# Reading a Chaperone's Surface, One Substitution at a Time

Let's begin with the surface the binder covers. It has an edge of β-strand with open backbone, a patch of acidic side chains, and a greasy strip made by a loop and the protein's C-terminal helix. The target is a type III secretion system chaperone from Lampropedia aestuarii, of a family that holds secreted proteins ready for export. No binding has been measured here; structures and effects alike are the output of a structure prediction model.

Target: MSADQLLQEASQKLGCTLAFNYAGVASLRVDAEHQIDLEKQEGSNNLLIIGVIGALPAKQSAMYLTELLAANLFGVQTQGFQPALDPVRQELLLWQSFSDTENVAEFVQRLEILAQLLEHWKQRLAAQPGAQMPAASTALAQAASELRIESMLRV

Starting binder: GIEQNEALTNEAHLRKLKRKILQLMYEARQANKRGDAERLEEIADEVEELMDELREVAEKVKEDSEAIFEAYEEFLDLAEERVEELRRRAQ

The two are predicted to dock like this:
């Protein structure tokens, strides 16, 4: 079953219209709160399921990031979703590749699990002491982001 | 409830283009290690095409979020420098 067919069948199960656009992406809003993006992977039936936790705090994020890395030990608490930092957007993500495209029920369950993880980690992020300082933290965050992007683009 | 949000699809498109560029740049690092000048030139061409598309999509987002647009403009500036590096290494 193709990723397009999977979304068509999931649409019926979820009671909504869900389809990839011309670029092979679909963006979902879950419970009016969580952003989940789906990307078709060319050359396969696989798709990426991507959830947005939120902005990385400019200061005092080490404790939060350590907690998130520990939660991902052997994938036990992240349930197959991988935590990642997008340095261009300065955002924390949870993502996985989904390959069992014959299994619509499992796909829907993965979306539900991801929404639960996003709620948990957003609450943990909001609880961090020393939340971002707009002016000074913005300048430091931009400098750190540029260095991270340069490292990812290095030949 | 779940609903598809067309307003957010441009951001998802930007993320996909960025992922493809990053994957190509990692491949370029490997091609450079083996001295594959032909592959370096091909990657430079592919990255430039993706950068052009990314620039077009980022303009669509600008009206909704100048911060997102500026973040991707910075990414494009850095990627352009890397493409120039790829072409120099291919010579």
């Amino acid at each position: 079953m193709s990723a397009d067919q999977l979304l068509q069948e999931a649409s019926q199960k979820l009671g909504c219209t869900l389809a990839f656009n011309y670029a092979g992406v679909a963006s979902l809003r879950v419970d009016a709160e969580h952003q989940i993006d789906l990307e078709k992977q060319e050359g396969s039936n696989n798709l990426l399921i991507i959830g947005v936790i939120g902005a990385l705090p400019a200061k005092q994020s080490a404790m939060y990031l350590t907690e998130l890395l520990a939660a991902n030990l052997f994938g036990v608490q992240t349930q197959g979703f991988q935590p990642a930092l997008d340095p261009v957007r300065q955002e924390l993500l949870l993502w996985q590749s989904f390959s069992d495209t014959e299994n619509v029920a499992e796909f829907v369950q993965r979306l539900e699990i991801l929404a639960q993880l996003l709620e948990h980690w957003k609450q943990r992020l909001a609880a961090q002491p020393g939340a971002q300082m707009p002016a000074a933290s913005t300048a430091l965050a931009q400098a750190a982001s540029e260095l991270r992007i340069e490292s990812m683009l290095r030949v | 409830g779940i609903e598809q949000n067309e307003a957010l699809t441009n951001e998802a498109h930007l993320r996909k283009l960025k992922r493809k560029i990053l994957q190509l740049m990692y491949e370029a690092r490997q091609a450079n290690k083996r001295g594959d000048a032909e592959r370096l030139e091909e990657i430079a061409d592919e990255v430039e095409e993706l950068m052009d598309e990314l620039r077009e999509v980022a303009e669509k987002v600008k009206e909704d979020s100048e911060a997102i647009f500026e973040a991707y403009e910075e990414f494009l500036d850095l990627a352009e420098e890397r493409v120039e590096e790829l072409r120099r290494r291919a010579q």

The binder is a small helical protein. Its N-terminal loop pairs with the target's strand around Ser27 to Asp31. Its first helix crosses the acidic patch, which includes Asp37, Glu39, Glu42 and Asp86, and its third helix helps cover Val88, Ile149 and Leu153. Each trial is compared with the parent, the best design so far.

## 1. E3G + L22W + M25G

With E3G + L22W + M25G in place, the target is predicted to be engaged worse than by the parent, which stays. In the parent, Leu22 touches the target's Met152 and Leu153, and Met25 also covers Leu153. Trp22 moves to Pro87 instead, and Gly25 has no steady contact. Position 3 keeps its backbone pairing with Arg29. Glycine has no side chain with which to cover Leu153, which probably contributes, though the three changes can't be separated.

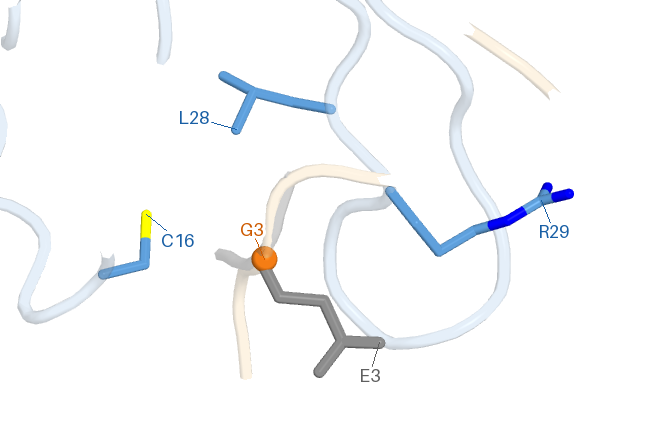
Close-up of E3G, with the old side chain in gray, the new one in orange and the target's Cys16, Leu28 and Arg29 in blue. Throughout, dashed lines are the polar contacts of just the one model drawn; some don't hold up in repeat predictions, and the text doesn't count them.

## 2. N5Y + R15N + M25Y

Were the binder to take on N5Y + R15N + M25Y, the predicted result would be about no change in binding, so the parent stays. Tyr5 keeps the backbone pairing with the target's Ser27 and adds contact with Arg29. Tyr25 holds Leu153 and reaches Val155. Asn15, however, gives up Arg15's salt bridges to Asp37 and Glu91. Asparagine is uncharged, so the new contacts may be paying for lost charge pairing.

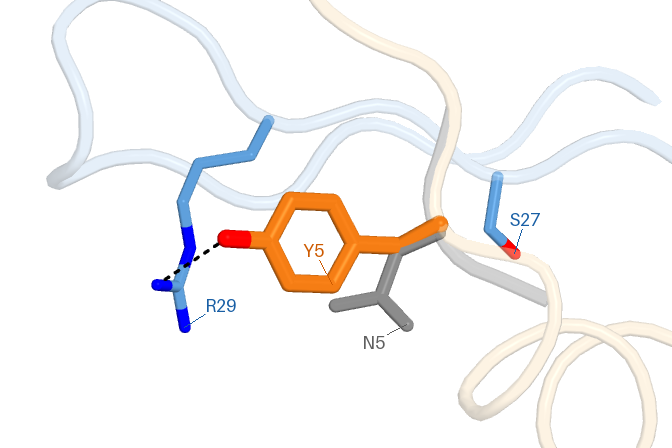
Close-up of N5Y, with the target's Ser27 and Arg29.

## 3. E3R + Q4I + H13E

The binder bearing E3R + Q4I + H13E is predicted to engage the target about as tightly as the parent does, and the parent is kept. Gln4 begins with a side-chain hydrogen bond to the backbone of the target's Ala19; Ile4 trades it for contact with Leu14, Cys16, Leu28 and Val30. Arg3 pairs with Asp31 through its backbone, while Gly1 loses its own bonds there. Glu13 hydrogen-bonds to Asn21 and Tyr22. Ile4's greasy contacts plausibly offset the lost polar one.

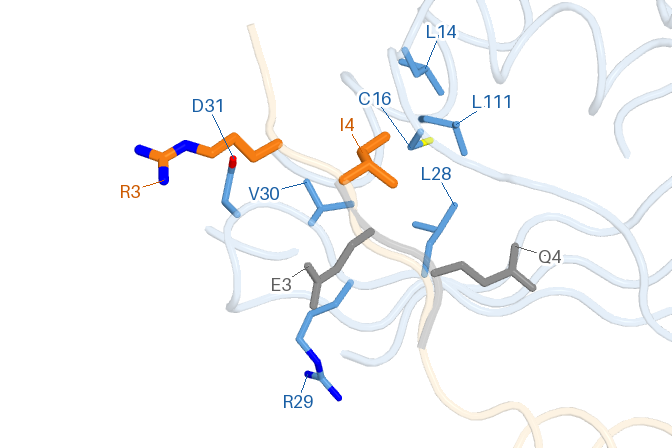
Close-up of Q4I and E3R, the old binder laid onto the new pose, with the target's Leu14, Cys16, Leu28, Arg29, Val30, Asp31 and Leu111.

## 4. K16E + R19M + A79L

So here's the deal with the K16E + R19M + A79L variant: it is predicted to bind the target far worse, and the parent stays. Lys16 and Arg19 both face the acidic patch, with salt bridges to Glu42 and Glu39 respectively. Glu16 instead sits near Glu39, like charge beside like, and Met19 finds no steady partner. Leu79 does gain contact with Leu153. Losing two positive charges beside acidic residues is the likeliest cost, though the trial doesn't divide it between them.

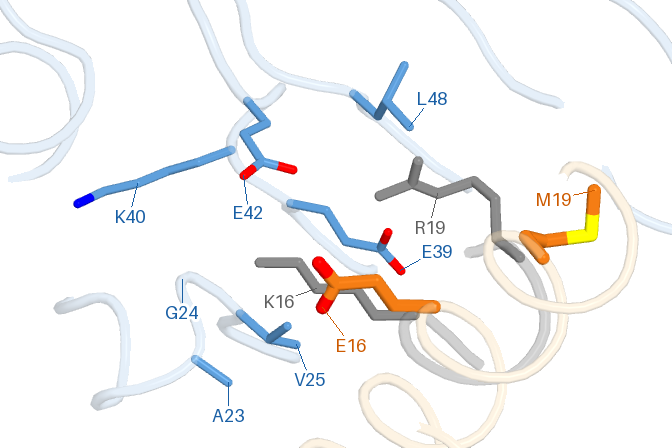
Close-up of K16E and R19M, with the target's Ala23, Gly24, Val25, Glu39, Lys40, Glu42 and Leu48.

## 5. E3I + M25F + A71L

With E3I + M25F + A71L in place, the target is predicted to be engaged far worse than by the parent, which is kept. Locally, little looks wrong. Ile3 keeps its backbone pairing with the target's Arg29, Phe25 holds Leu153 and adds Val155, and Leu71 still touches Val88, as Ala71 did. Nearby, Gly1 loses one backbone hydrogen bond to Asp31, and Ile2 and Gln4 each lose a greasy contact. Those losses seem too small to explain so large a drop, and no single substitution can be blamed.

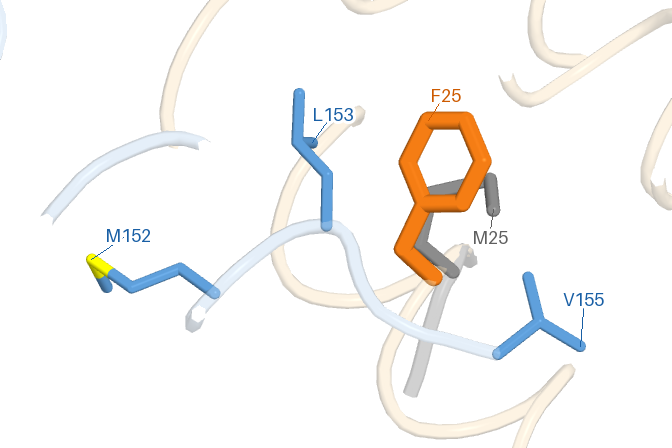
Close-up of M25F, with the target's Met152, Leu153 and Val155.

## 6. A71L

Were the binder to take on A71L, the predicted result would be a loss of binding, and the parent stays. This substitution comes alone, so the effect belongs to it. Both Ala71 and Leu71 touch the target's Val88, and the model even adds salt bridges elsewhere, from Glu11 to Arg89 and from Arg15 to Asp86. The contacts therefore don't account for the loss. Leucine is bulkier than alanine, and perhaps there is little room for it here.

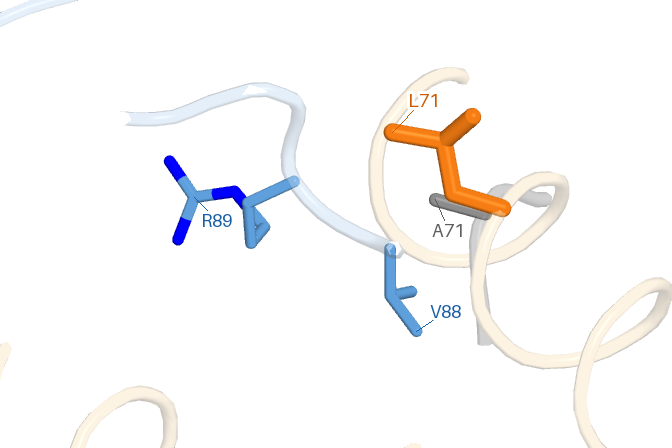
Close-up of A71L, with the target's Val88 and Arg89.

## 7. N32I

The binder bearing N32I is predicted to engage the target about as tightly as the parent does, so the parent is kept. Asn32 lies toward the end of the first helix, against the target's Val155, and Ile32 touches the same residue. Isoleucine is the greasier partner for a valine, but Met25 loses its contact with Leu153 in this model, which may cancel any gain.

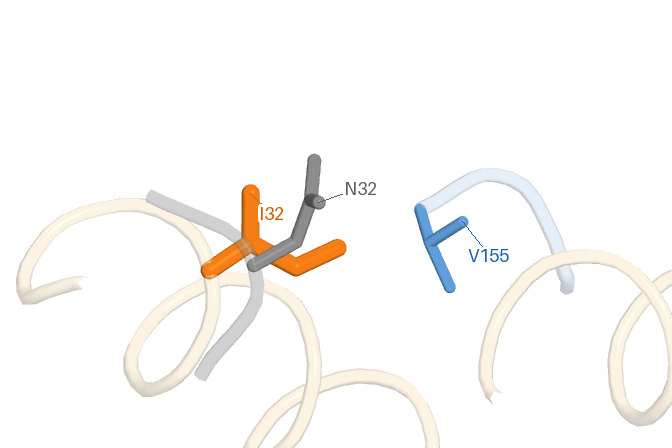
Close-up of N32I, with the target's Val155.

## 8. K18E

So here's the deal with the K18E variant: it is predicted to bind the target better, and it becomes the new parent. That is a surprise on charge alone. Lys18 has a salt bridge with the target's Asp86, whereas Glu18 sits near that same acid and keeps only the contact with Val88. Arg15 also loses its salt bridge with Asp37. On the other side, Thr9 gains a side-chain hydrogen bond to the backbone of Ser27, and Glu11's backbone bonds to Arg89. Whether these outweigh the losses is unclear; the contacts don't settle it.

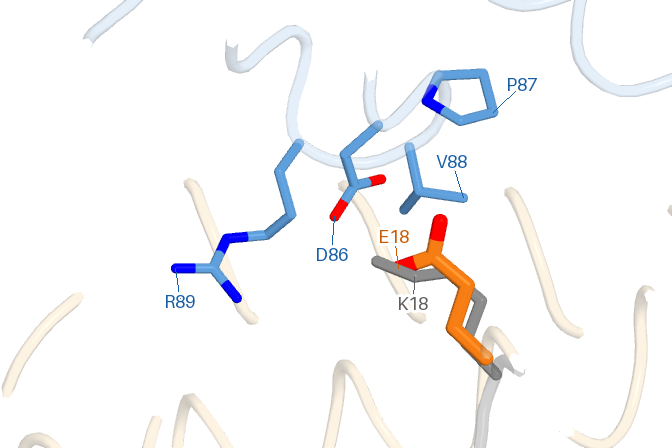
Close-up of K18E, with the target's Asp86, Pro87, Val88 and Arg89.

## 9. T9I + L22F + N32I

With T9I + L22F + N32I in place, the target is predicted to be engaged better than by the parent, and all three are carried forward. Phe22 keeps Leu22's contacts with the target's Met152 and Leu153 and adds Pro87 and Val88. Ile9 gives up Thr9's hydrogen bond to Ser27, and Ile32 stays on Val155. Phenylalanine's larger, greasy ring suits this strip, so it may well contribute, but the gain belongs to the trio.

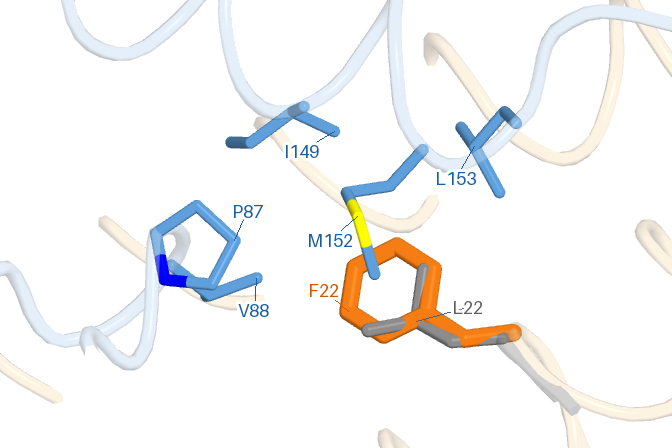
Close-up of L22F, with the target's Pro87, Val88, Ile149, Met152 and Leu153.

## 10. A12P + F75W + A79D

Were the binder to take on A12P + F75W + A79D, the predicted result would be a large loss of binding, and the parent stays. The whole pose shifts. Pro12 still touches the target's Asp37 and adds Val25, but Trp75 loses all of Phe75's contacts with Val88, Ile149 and Leu153. Asp79 finds no steady partner. Proline tends to disturb a helix, which may help move the pose, though the trial can't separate the three.

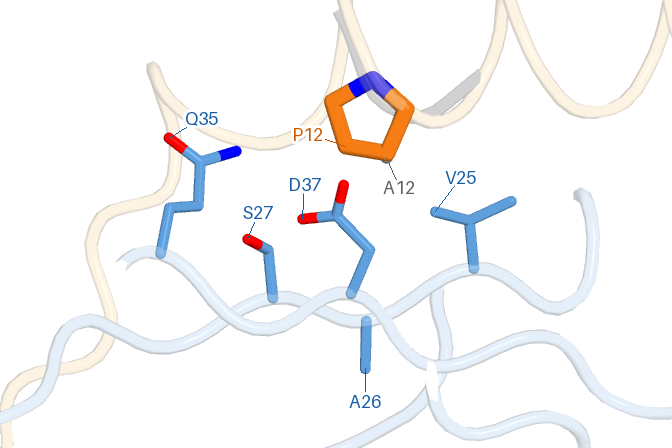
Close-up of A12P, with the target's Val25, Ala26, Ser27, Gln35 and Asp37.

## 11. I9Q + R19E + F22L

The binder bearing I9Q + R19E + F22L is predicted to engage the target less tightly than the parent does, so the parent is kept. Arg19 has a salt bridge with the target's Glu39 and touches Leu48; Glu19 is left close to Glu39. Leu22 holds Met152 and Leu153 but lets go of Pro87 and Val88. Gln9 picks up Ala26. Like charges repel, so R19E is a likely contributor, with F22L possibly another.

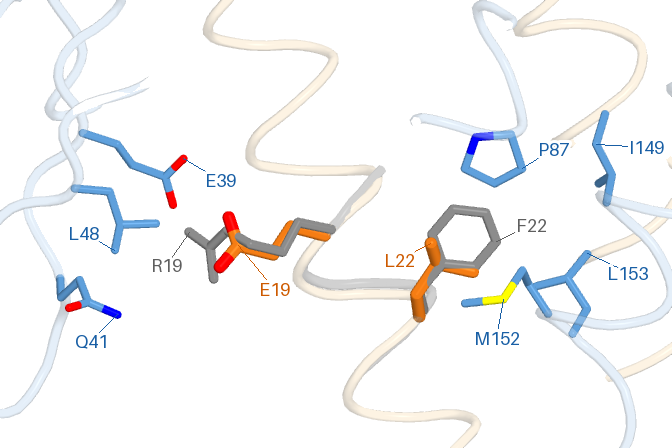
Close-up of F22L and R19E, with the target's Glu39, Gln41, Leu48, Pro87, Ile149, Met152 and Leu153.

## 12. A71R

So here's the deal with the A71R variant: it is predicted to bind the target far worse, and the parent stays. Ala71 has only a light touch on the target's Val88, and Arg71 makes a firmer one. Even so, Arg15 lets go of Leu93 and Arg19 of Leu48. More contact at position 71 doesn't mean better binding. Arginine, like the leucine tried here earlier, is much larger than alanine, which again hints at limited room.

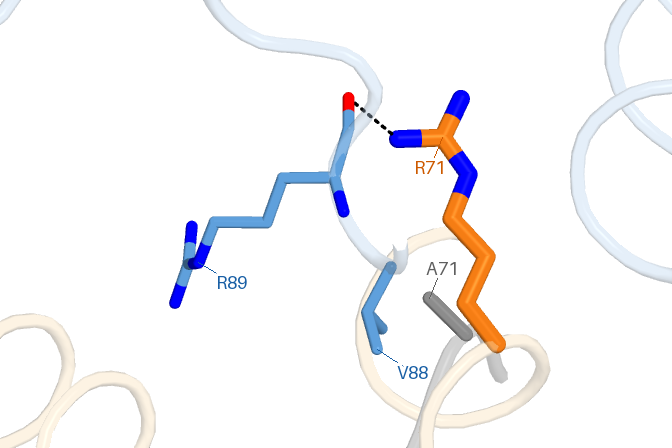
Close-up of A71R, with the target's Val88 and Arg89.

## 13. G1K

With G1K in place, the target is predicted to be engaged worse than by the parent, which is kept. Gly1 makes two kinds of bond with the target's Asp31: a backbone-to-backbone pairing and a further hydrogen bond from its backbone. Lys1 keeps only the first. Its positive charge forms no salt bridge with Asp31, and farther off Arg15 loses its own with Asp86. The added side chain may simply disturb a snug backbone contact.

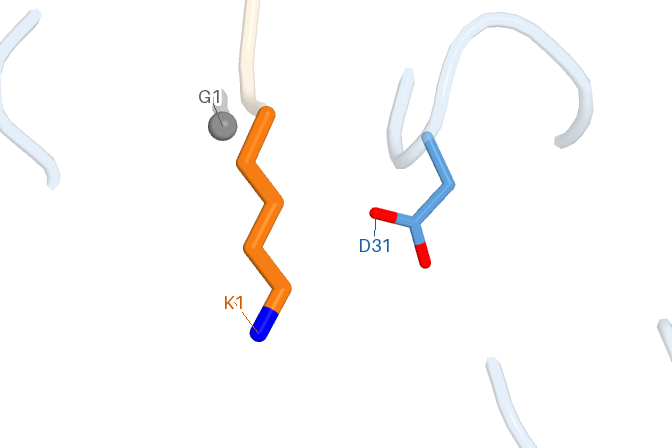
Close-up of G1K, with the target's Asp31.

## 14. L8T + H13L + A71P

Were the binder to take on L8T + H13L + A71P, the predicted result would be a large loss of binding, and the parent stays. The pose shifts again. Thr8 trades the target's Arg29 for Ser27 while holding Gln35, and Leu13 keeps His13's contacts with Tyr22 and Ala23. Pro71 leaves Val88 for Leu140, and the salt bridges from Glu11 to Arg89 and from Arg15 to Asp86 disappear. A proline within a helix is a plausible culprit, but not an isolated one.

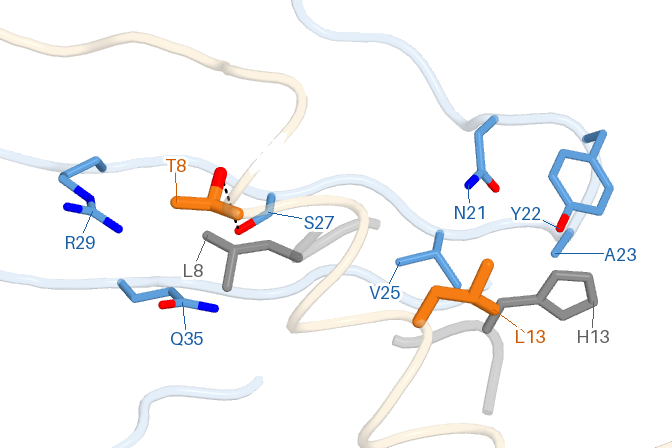
Close-up of H13L and L8T, with the target's Asn21, Tyr22, Ala23, Val25, Ser27, Arg29 and Gln35.

## 15. F22M

The binder bearing F22M is predicted to engage the target less tightly than the parent does, so the parent is kept. Here position 22 is tested alone. Phe22 touches the target's Pro87, Val88, Met152 and Leu153; Met22 keeps only Pro87 and Met152. Methionine is greasy too, but it lacks the aromatic ring, and it apparently covers less of the strip.

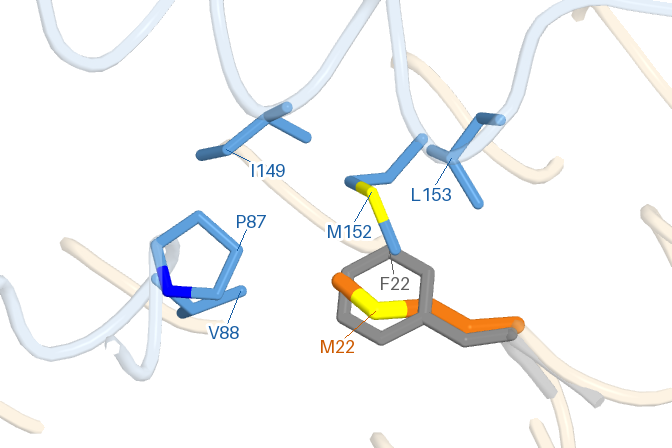
Close-up of F22M, with the target's Pro87, Val88, Ile149, Met152 and Leu153.

## 16. R29L + A71I + R82K

So here's the deal with the R29L + A71I + R82K variant: it is predicted to bind the target worse, and the parent stays. Leu29 keeps contact with the target's Val155 but loses Arg29's side-chain hydrogen bond to the backbone of Arg154. Ile71 touches Val88, and Lys82 holds Leu153 while gaining a salt bridge with Glu150. Leucine can't hydrogen-bond through its side chain, which may account for part of the loss.

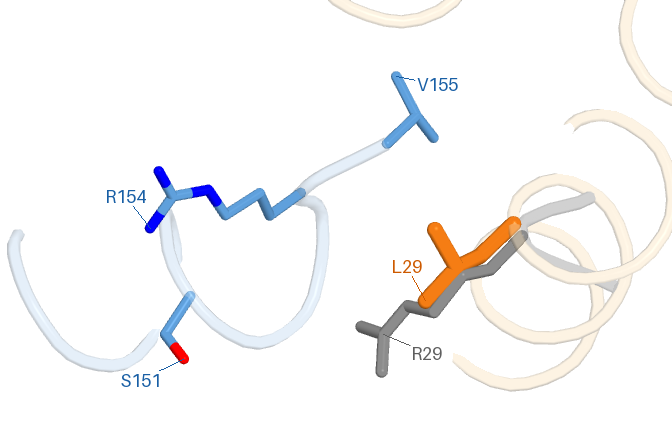
Close-up of R29L, with the target's Ser151, Arg154 and Val155.

## Where the design ends up

The best design is the parent from trial 9, carrying T9I, K18E, L22F and N32I. It is predicted to bind better than the starting binder.

Final binder: GIEQNEALINEAHLRKLERKIFQLMYEARQAIKRGDAERLEEIADEVEELMDELREVAEKVKEDSEAIFEAYEEFLDLAEERVEELRRRAQ

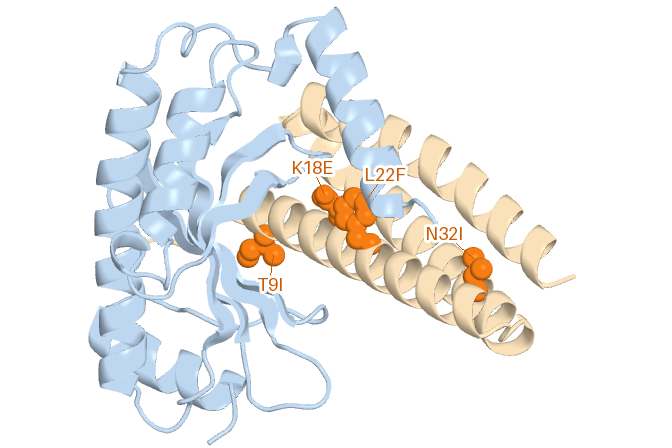
The whole final complex, target in pale blue and binder in pale orange, with the side chains that differ from the start as orange spheres.

## What this target wants from a binder

The predictions favor a binder that meets each part of the surface on its own terms. At the greasy strip, position 22 carries much of the weight. Phenylalanine there reaches the target's Pro87, Val88, Met152 and Leu153, and methionine alone in its place is predicted to be worse. Leucine and tryptophan also appear in losing combinations, though neither is isolated.

Along the acidic patch, the predictions favor positive side chains at 16 and 19, facing Glu39 and Glu42. Both trials that remove positive charge there lose, but always with other changes. Position 18 warns against turning this into a blanket rule: glutamate beats lysine there, even beside Asp86, for reasons the contacts leave open.

At the strand edge, keep glycine at position 1, where lysine costs a backbone hydrogen bond to Asp31. At position 71, keep the side chain small. Leucine and arginine each lose alone, and isoleucine and proline lose in company, even though most of them touch Val88.

Near Val155, isoleucine at position 32 is tolerated, with no clear benefit of its own. Be wary of proline inside the helices, since both variants that carry it shift the pose and fare far worse, though never with proline as the only change. Above all, don't just count contacts: several losing variants gain them.